The target is a tropinone reductase-like protein from a flowering plant of the Pentapetalae, and the sequence used may be one domain of it. Its site is an exposed strand edge beside a largely hydrophobic helix, and the starting design, an 80-residue minibinder, lies across both.

Target sequence: MIICFYNNINFCIPGALNQLGRNLACEWASDNIRVNSVCPWFITTPATKDFLCGEVKEKVESVTPMGRVGEANEVSSLVAFLCLPAASYITGQTICVDGGFTINGFSFP

Starting design: SLLDELREQYEVEVEPIDDPNYQMVRIRFRDKETGEEWYVYLIAPKGSSIEDLFSLADGAPAPASADGALIVINTDKPLQ

The predicted pose of the binder on its target:
Amino acid sequence: MIICFYNNINFCIPGALNQLGRNLACEWASDNIRVNSVCPWFITTPATKDFLCGEVKEKVESVTPMGRVGEANEVSSLVAFLCLPAASYITGQTICVDGGFTINGFSFP
Amino acid sequence: SLLDELREQYEVEVEPIDDPNYQMVRIRFRDKETGEEWYVYLIAPKGSSIEDLFSLADGAPAPASADGALIVINTDKPLQ
């Protein structure tokens, strides 16, 4: 499990919560319990539209390899998939939905 | 979209869980064709709107735009 920190120099890195999720996935697998984490970067929603615009948005996009912010359905679709039986062999994973931000070599422009 | 297909095949019931430290919901799924039932717990930091993400309500705040990871826990029966 990776905790993503946006709008500062801290990158998405494993933290205590990420390690707890991996430990729980291992411990609970025999009980048919799966534990996974989804780590979004900046996502456009009605609530974020007013601050995720102009210079803030340009700065986020400049550090995002895909050159754009994400849309809400790009996160919710992954969450929905993880909820379903089709994902039954996926446990202990941390998946960043971040347009490549976490692999940008950990530097700011 | 995957979300539209989800609604066509599954019953989805979302129940908020009060917690002092996290925003949490339990989601009960039932396959409309087979009757198979399972539960998902979504856990996020306070201030996220994960209920709206999964309840398919329009106009809700982004579930993780402000606060990091969403934890997805799948189980055959409710956790105690």
């Amino acid at each position: 499990m990776i905790i993503c920190f946006y709008n500062n120099i801290n990158f998405c890195i494993p933290g205590a919560l990420n390690q707890l999720g991996r430990n729980l996935a291992c411990e609970w697998a025999s009980d048919n319990i799966r534990v996974n984490s989804v780590c979004p970067w900046f996502i456009t929603t009605p609530a974020t539209k007013d601050f995720l615009c102009g210079e803030v948005k340009e700065k986020v996009e400049s550090v995002t390899p895909m050159g754009r912010v994400g849309e809400a359905n790009e996160v919710s679709s992954l969450v929905a998939f993880l909820c379903l039986p089709a994902a039954s062999y996926i446990t202990g994973q941390t998946i960043c939905v971040d347009g490549g931000f976490t692999i940008n070599g950990f530097s700011f422009p | 979209s995957l979300l539209d297909e989800l609604r066509e095949q599954y019953e989805v019931e979302v129940e908020p869980i009060d917690d002092p430290n996290y925003q949490m919901v339990r989601i009960r799924f039932r396959d409309k064709e087979t009757g198979e039932e399972w539960y998902v717990y979504l856990i996020a930091p306070k201030g996220s709107s994960i209920e709206d993400l999964f309840s398919l309500a329009d106009g809700a705040p982004a579930p993780a735009s402000a606060d990091g990871a969403l934890i997805v826990i799948n189980t055959d029966k409710p956790l105690q």

All structures here are computed, and each outcome reflects how a predicted interface is rated, with nothing measured.

At the start, the binder's fourth strand pairs with the target's edge strand: binder L70, V72 and N74 form backbone hydrogen bonds with target V38, N36 and R34, respectively. Alongside, binder L6, Y10, F29, W38, V40, L42 and F54 cover a patch made of target V79, C83, L84 and P85. Each round mutates the working design, the best so far, and is compared with it.

The first round makes G68->A + L79->T. Both are loop residues, G68 grazing target C4, V38 and P40, and L79 grazing target I33. The pair underperforms in silico. A68 only brushes the target, T79 has no steady contact, and the pose moves. Losing glycine's flexibility just ahead of the pairing strand may matter, but the two mutations cannot be separated.

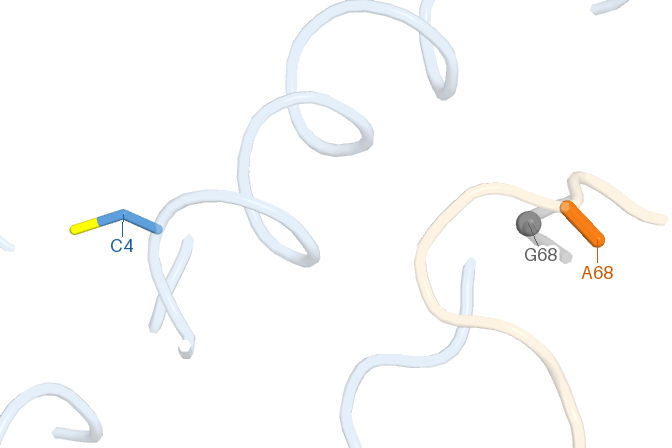
G68->A near target C4, with the old side chain gray, the new one orange and target residues blue, as in all the close-ups. Throughout, dashed lines are the polar contacts of just the one model drawn; the text follows the consensus of the predictions, so the two can differ.

Next comes T34->S + V40->S. T34 lies in a loop with no steady target contact, while V40, in the third strand, packs against target C83. This variant is predicted to stabilize the complex and becomes the working design. S40 still meets target C83 and S34 stays clear, but the binder shifts, giving up its V72 contact with target L82 and its N74 hydrogen bond to the target C83 backbone. A smaller side chain at 40 may let it settle differently, though the contacts do not explain the gain.

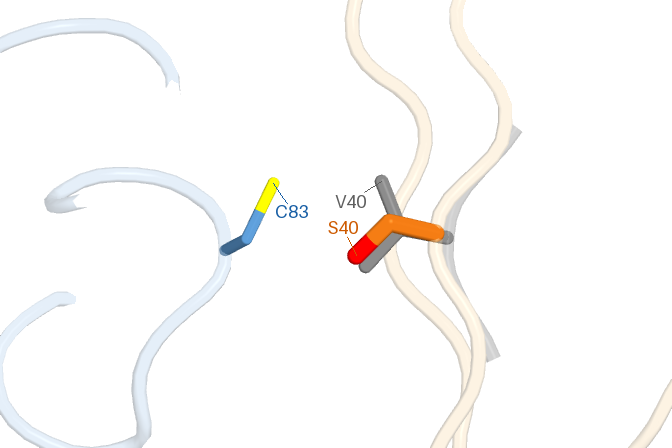
V40->S beside target C83.

V72->Q + T75->L alters the fourth strand, where V72 pairs with target N36 and T75 lightly touches target N32 and I33. The result scores below the working design. Q72 keeps the pairing, packs on target V79 and L82, and hydrogen-bonds to the V79 backbone. L75 packs on target I33, and binder D76 gains a salt bridge to target R34. Binder I71, however, leaves target S37, so the new contacts may come at the expense of the fit further along the strand.

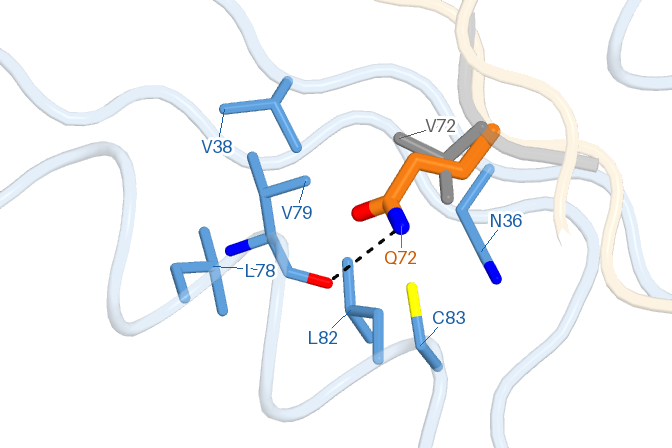
V72->Q among target N36, V38, L78, V79, L82 and C83.

In L56->N + N74->I, the loop residue L56 has no steady contact, whereas N74 pairs with and packs on target R34 and hydrogen-bonds to the target L82 backbone. Predicted binding is about unchanged. N56 stays off the target, while I74 keeps the R34 contacts and packs against L82. Hydrophobic contact plausibly makes up for the lost hydrogen bond.

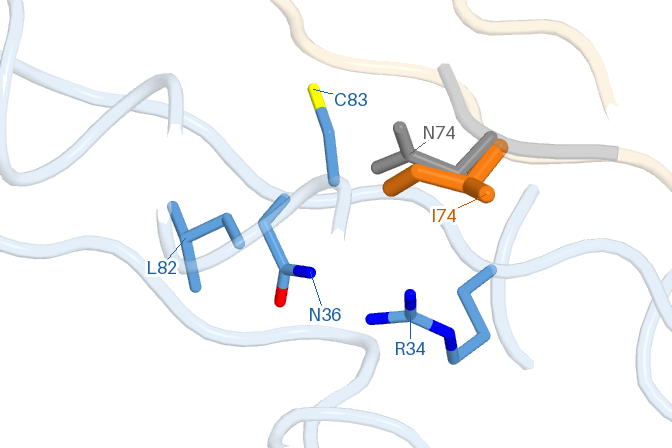
N74->I with target R34, N36, L82 and C83.

The loop before the fourth strand receives A66->P + D67->S. A66 has no regular partner, and D67 just reaches target Y6. The variant scores level with the working design. P66 now lies against target W41 and F42, and S67 makes no steady contact. Proline often stacks well on aromatic rings, but here it brings no net benefit.

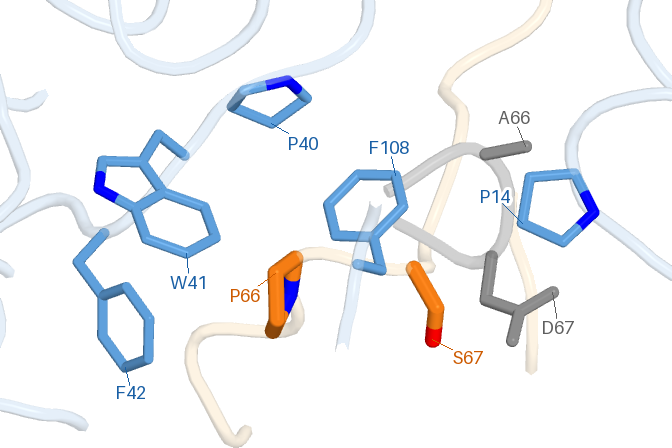
A66->P + D67->S, with the old binder laid onto the new pose, near target P14, P40, W41, F42 and F108.

A66->F + V72->Q again replaces the contact-free A66 and the valine paired with target N36. The two designs are expected to bind about equally. F66 finds no steady partner, and Q72 repeats its backbone pairing and its contacts with target V79 and L82. Glutamine thus seems tolerated at 72, which casts suspicion on T75->L for the earlier loss.

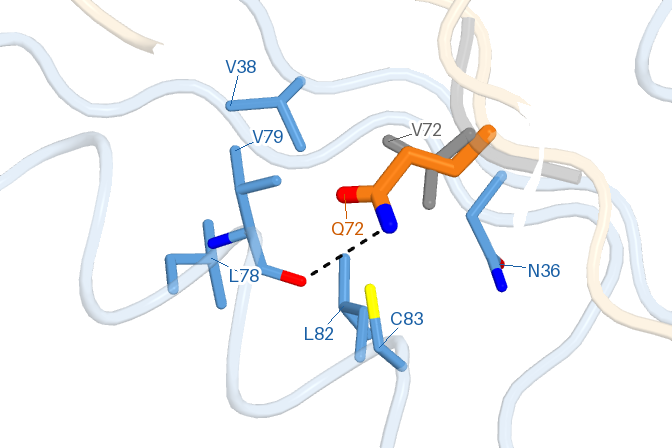
V72->Q beside target N36, V38, L78, V79, L82 and C83.

With D58->I + I73->Q, a loop aspartate that has no steady contact changes along with the isoleucine packed on target V35. The combination is predicted to diminish binding. I58 stays clear, Q73 turns to target M1, and the backbone bonds to target V38 and N36 disappear. A β-branched, hydrophobic residue at 73 probably helps hold the strand in place, since it both favors strand geometry and suits a valine neighbor.

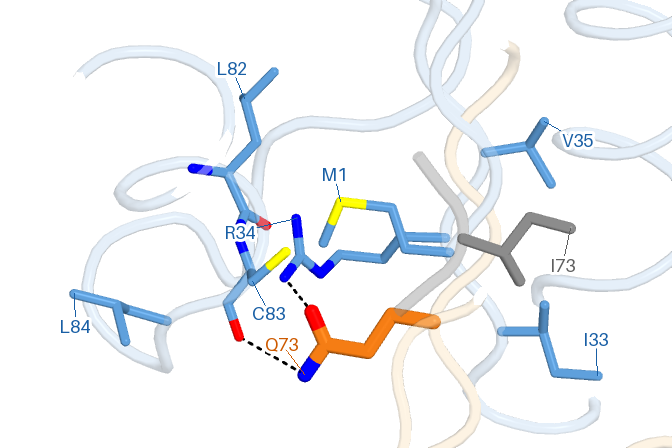
I73->Q with target M1, I33, R34, V35, L82, C83 and L84.

The next round, L56->V + T75->R, replaces a leucine that sits off the target and the threonine that skims target N32 and I33. It is expected to be a weaker binder. V56 makes no steady contact. R75 packs on target I33, and binder D76 gains a backbone bond to target N32 and a salt bridge to R34, just as with leucine at 75. Two larger residues have now accompanied the same rearrangement and a loss, suggesting that the compact threonine suits the strand's end.

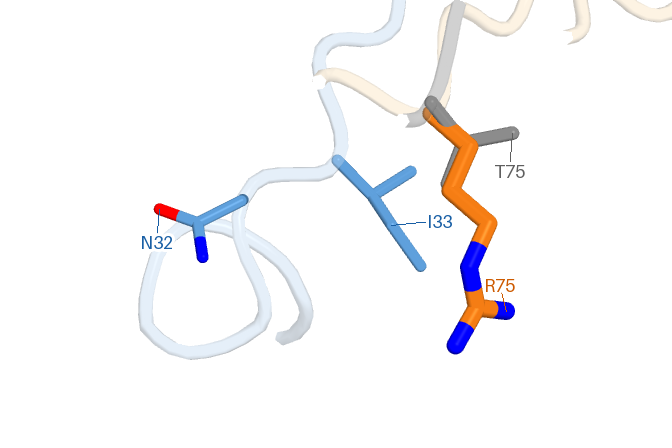
T75->R beside target N32 and I33.

A57->I + P61->L changes two loop residues, neither in steady touch with the target. No clear difference emerges in silico. The pose shifts, but neither new side chain finds a lasting partner, so the added hydrophobic surface apparently goes unused.

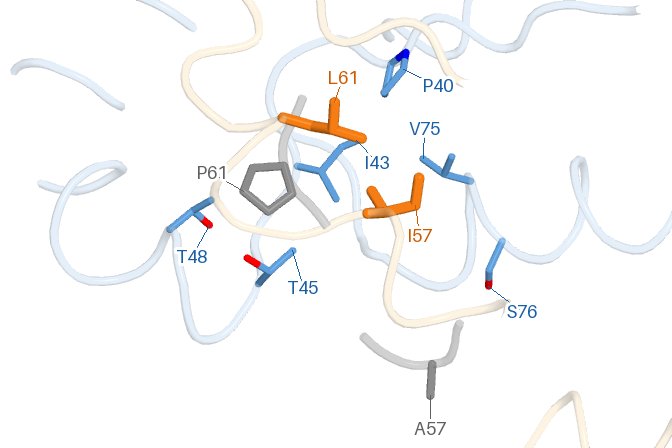
P61->L + A57->I with target P40, I43, T45, T48, V75 and S76.

A60->T + V72->E combines a contact-free loop position with the residue paired to target N36. The variant scores far below the working design. T60 remains uninvolved, while E72 forms a salt bridge and a backbone bond with target R34, abandoning N36. Binder L70 and I71 also lose target V38 and S37. The strand has slipped out of register, perhaps because a carboxylate fares better beside arginine than against the hydrophobic helix.

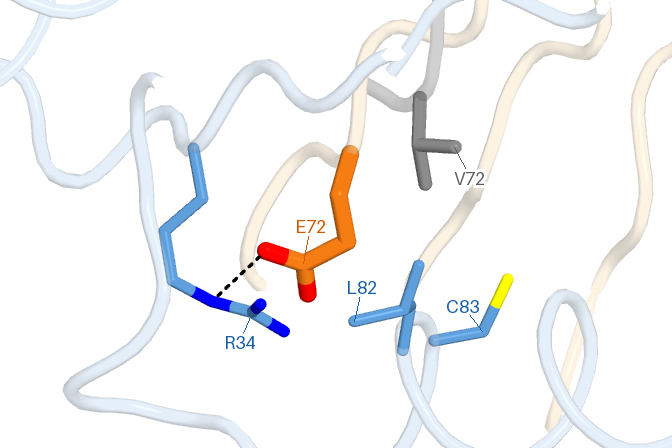
V72->E, with the old binder laid onto the new pose, near target R34, L82 and C83.

F29->M + S40->E acts on the binder's sheet, where F29 packs on target C83 and L84, and S40 on C83. These mutations are predicted to destabilize the complex greatly. M29 only grazes target L84, and E40 lies against C83. Losing the aromatic cover and placing a charge on a nonpolar patch could each be costly, and their shares are unknown.

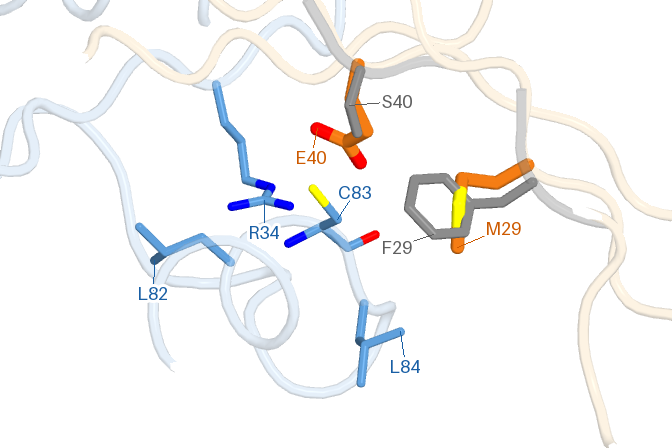
S40->E + F29->M with target R34, L82, C83 and L84.

In P63->L + V72->W, the proline has no steady contact and the valine pairs with target N36. The design underperforms by a wide margin in silico. L63 brushes target T48, while W72 loses the pairing and hardly reaches target R34 and V35. The indole is probably too bulky to fit between the target's strand and helix.

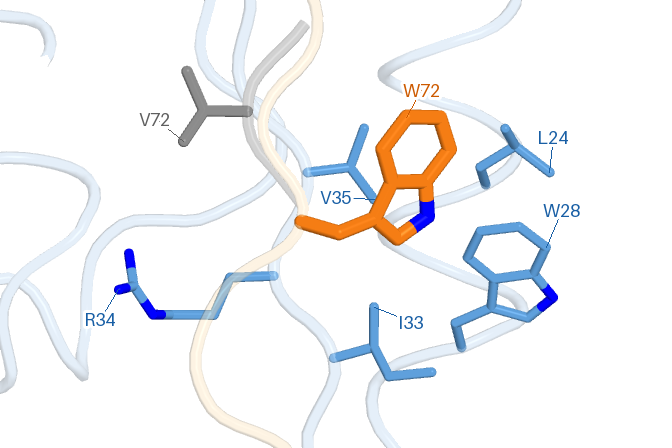
V72->W, with the old binder laid onto the new pose, near target L24, W28, I33, R34 and V35.

A60->Y + V72->L returns to the uninvolved A60 and to the partner of target N36. Predicted binding holds roughly steady. Y60 skims target T48, and L72 preserves the backbone bond while packing on target V79, L82 and C83. Like glutamine, leucine appears flexible and small enough to reach the helix without breaking the pairing, although the extra packing yields no net gain.

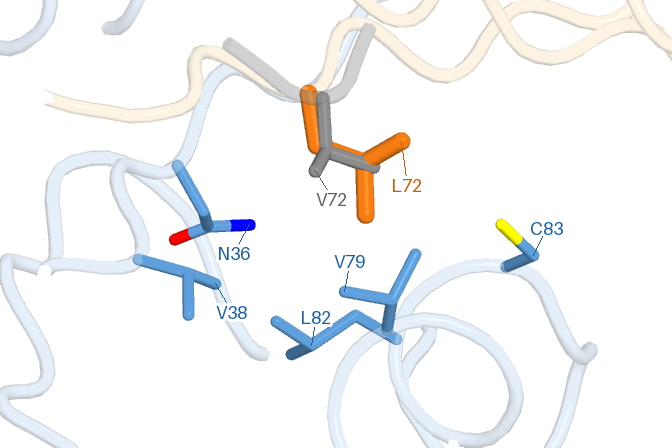
V72->L among target N36, V38, V79, L82 and C83.

P45->V + A66->P changes a third-strand proline and a loop alanine, neither with a steady target contact. This variant outperforms the working design in silico and replaces it. V45 packs on target L17, and in the shifted pose binder L53 packs on target V75 and forms a backbone hydrogen bond to S76. P66 has no steady contact. Valine suits a strand better than proline and offers a hydrophobic partner to leucine, making it the likelier contributor, though it is not tested alone.

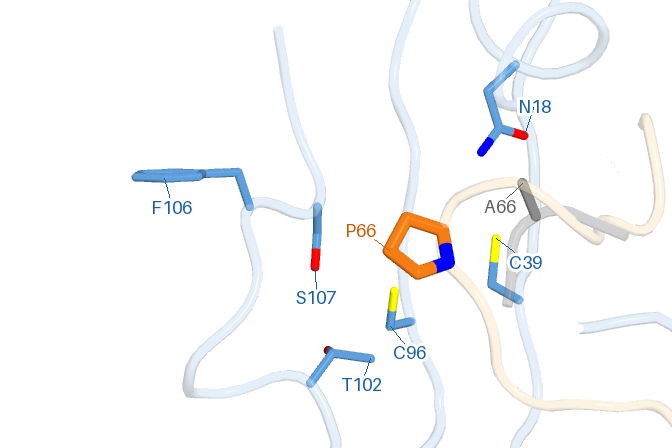
A66->P, with the old binder laid onto the new pose, near target N18, C39, C96, T102, F106 and S107.

On this background comes A62->K + V72->F, where A62 lies off the target and V72 still pairs with target N36. A much weaker binder is expected. K62 makes no steady contact, and F72 merely grazes target N36 and V38. Binder L42 loses target V79, and binder L53 loses target V75 and S76. As with tryptophan, a rigid ring at 72 seems to dislodge the binder.

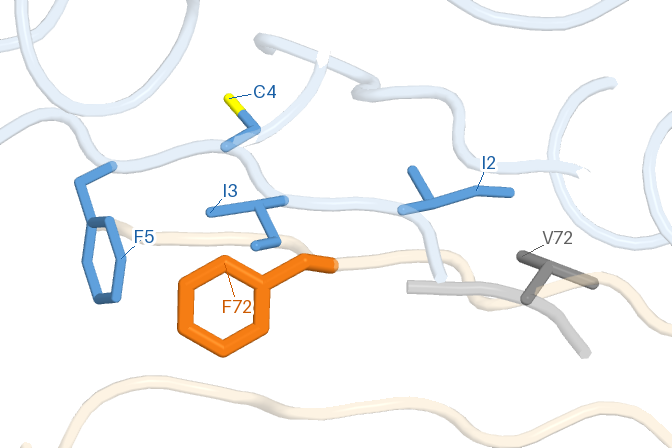
V72->F, with the old binder laid onto the new pose, near target I2, I3, C4 and F5.

P66->Q + D76->Q replaces the contact-free proline and an aspartate hydrogen-bonded to target N32. The variant scores about the same as the working design. Q66 brushes target P40 and W41, Q76 keeps only a faint touch on target N32, and binder I73 gains target W28. Neither the proline nor that peripheral hydrogen bond appears essential.

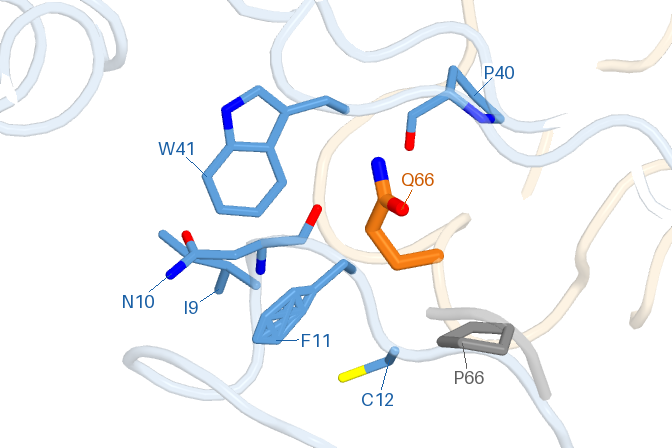
P66->Q, with the old binder laid onto the new pose, near target I9, N10, F11, C12, P40 and W41.

In L56->I + A69->P, L56 has no steady partner and A69 lightly touches target N18, V38 and C39. The complex is predicted to be about as stable as before. I56 packs on target A72, and P69 on target P14 and L17. These nonpolar contacts at the rim seem to be accommodated without adding much.

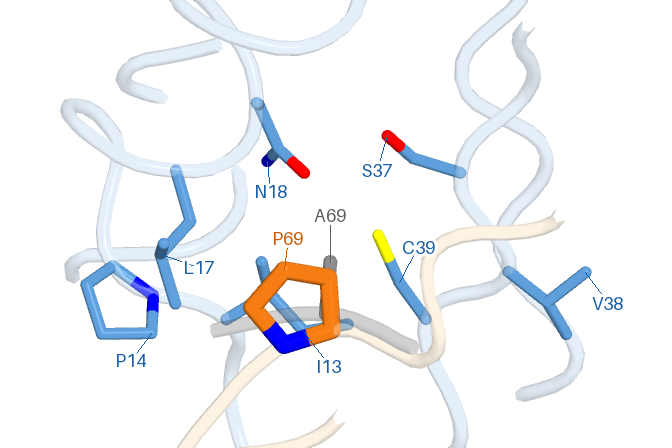
A69->P with target I13, P14, L17, N18, S37, V38 and C39.

G59->K + N74->M changes a loop glycine with no steady contact and the asparagine that engages target R34 and the L82 backbone. The pair is predicted to diminish binding. K59 stays clear, and M74 keeps the R34 contacts but loses the hydrogen bond. Unlike isoleucine, it gains no packing on target L82 in exchange, which may explain the drop, though losing the flexible glycine could also contribute.

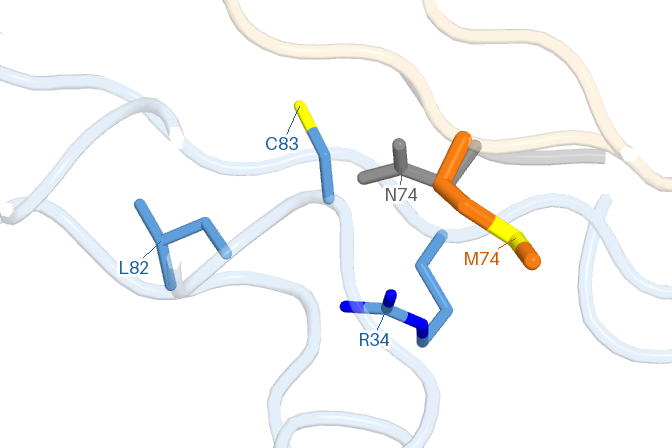
N74->M beside target R34, L82 and C83.

The best design overall carries T34->S + V40->S + P45->V + A66->P. It scores above the starting design, and its interface is predicted with confidence.

Final design: SLLDELREQYEVEVEPIDDPNYQMVRIRFRDKESGEEWYSYLIAVKGSSIEDLFSLADGAPAPASPDGALIVINTDKPLQ

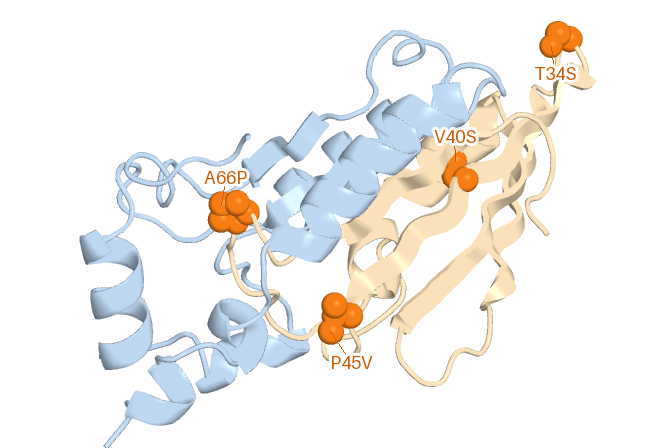
The whole final complex, with the target pale blue, the binder pale orange and side chains that differ from the start as orange spheres.

The predictions favor, above all, a strand held in register, with binder 70, 72 and 74 bonded to the backbone of target V38, N36 and R34. Position 72 takes valine, leucine or glutamine, whereas glutamate and aromatic rings accompany broken pairing and large predicted losses. They also favor isoleucine at 73 against target V35, a residue at 74 that engages target L82 by hydrogen bond or packing, and a compact threonine at 75.

Beside the strand, the favored design covers target V79, C83, L84 and P85 with binder L42, F29, W38, L6 and Y10, and keeps position 40 small and uncharged. Binder V45 on target L17 and binder L53 on target V75 extend the hydrophobic contact. These side-chain preferences are inferred from paired mutations, but the broader pattern recurs: extra loop contacts bring little predicted benefit, and a new salt bridge does not make up for a displaced strand.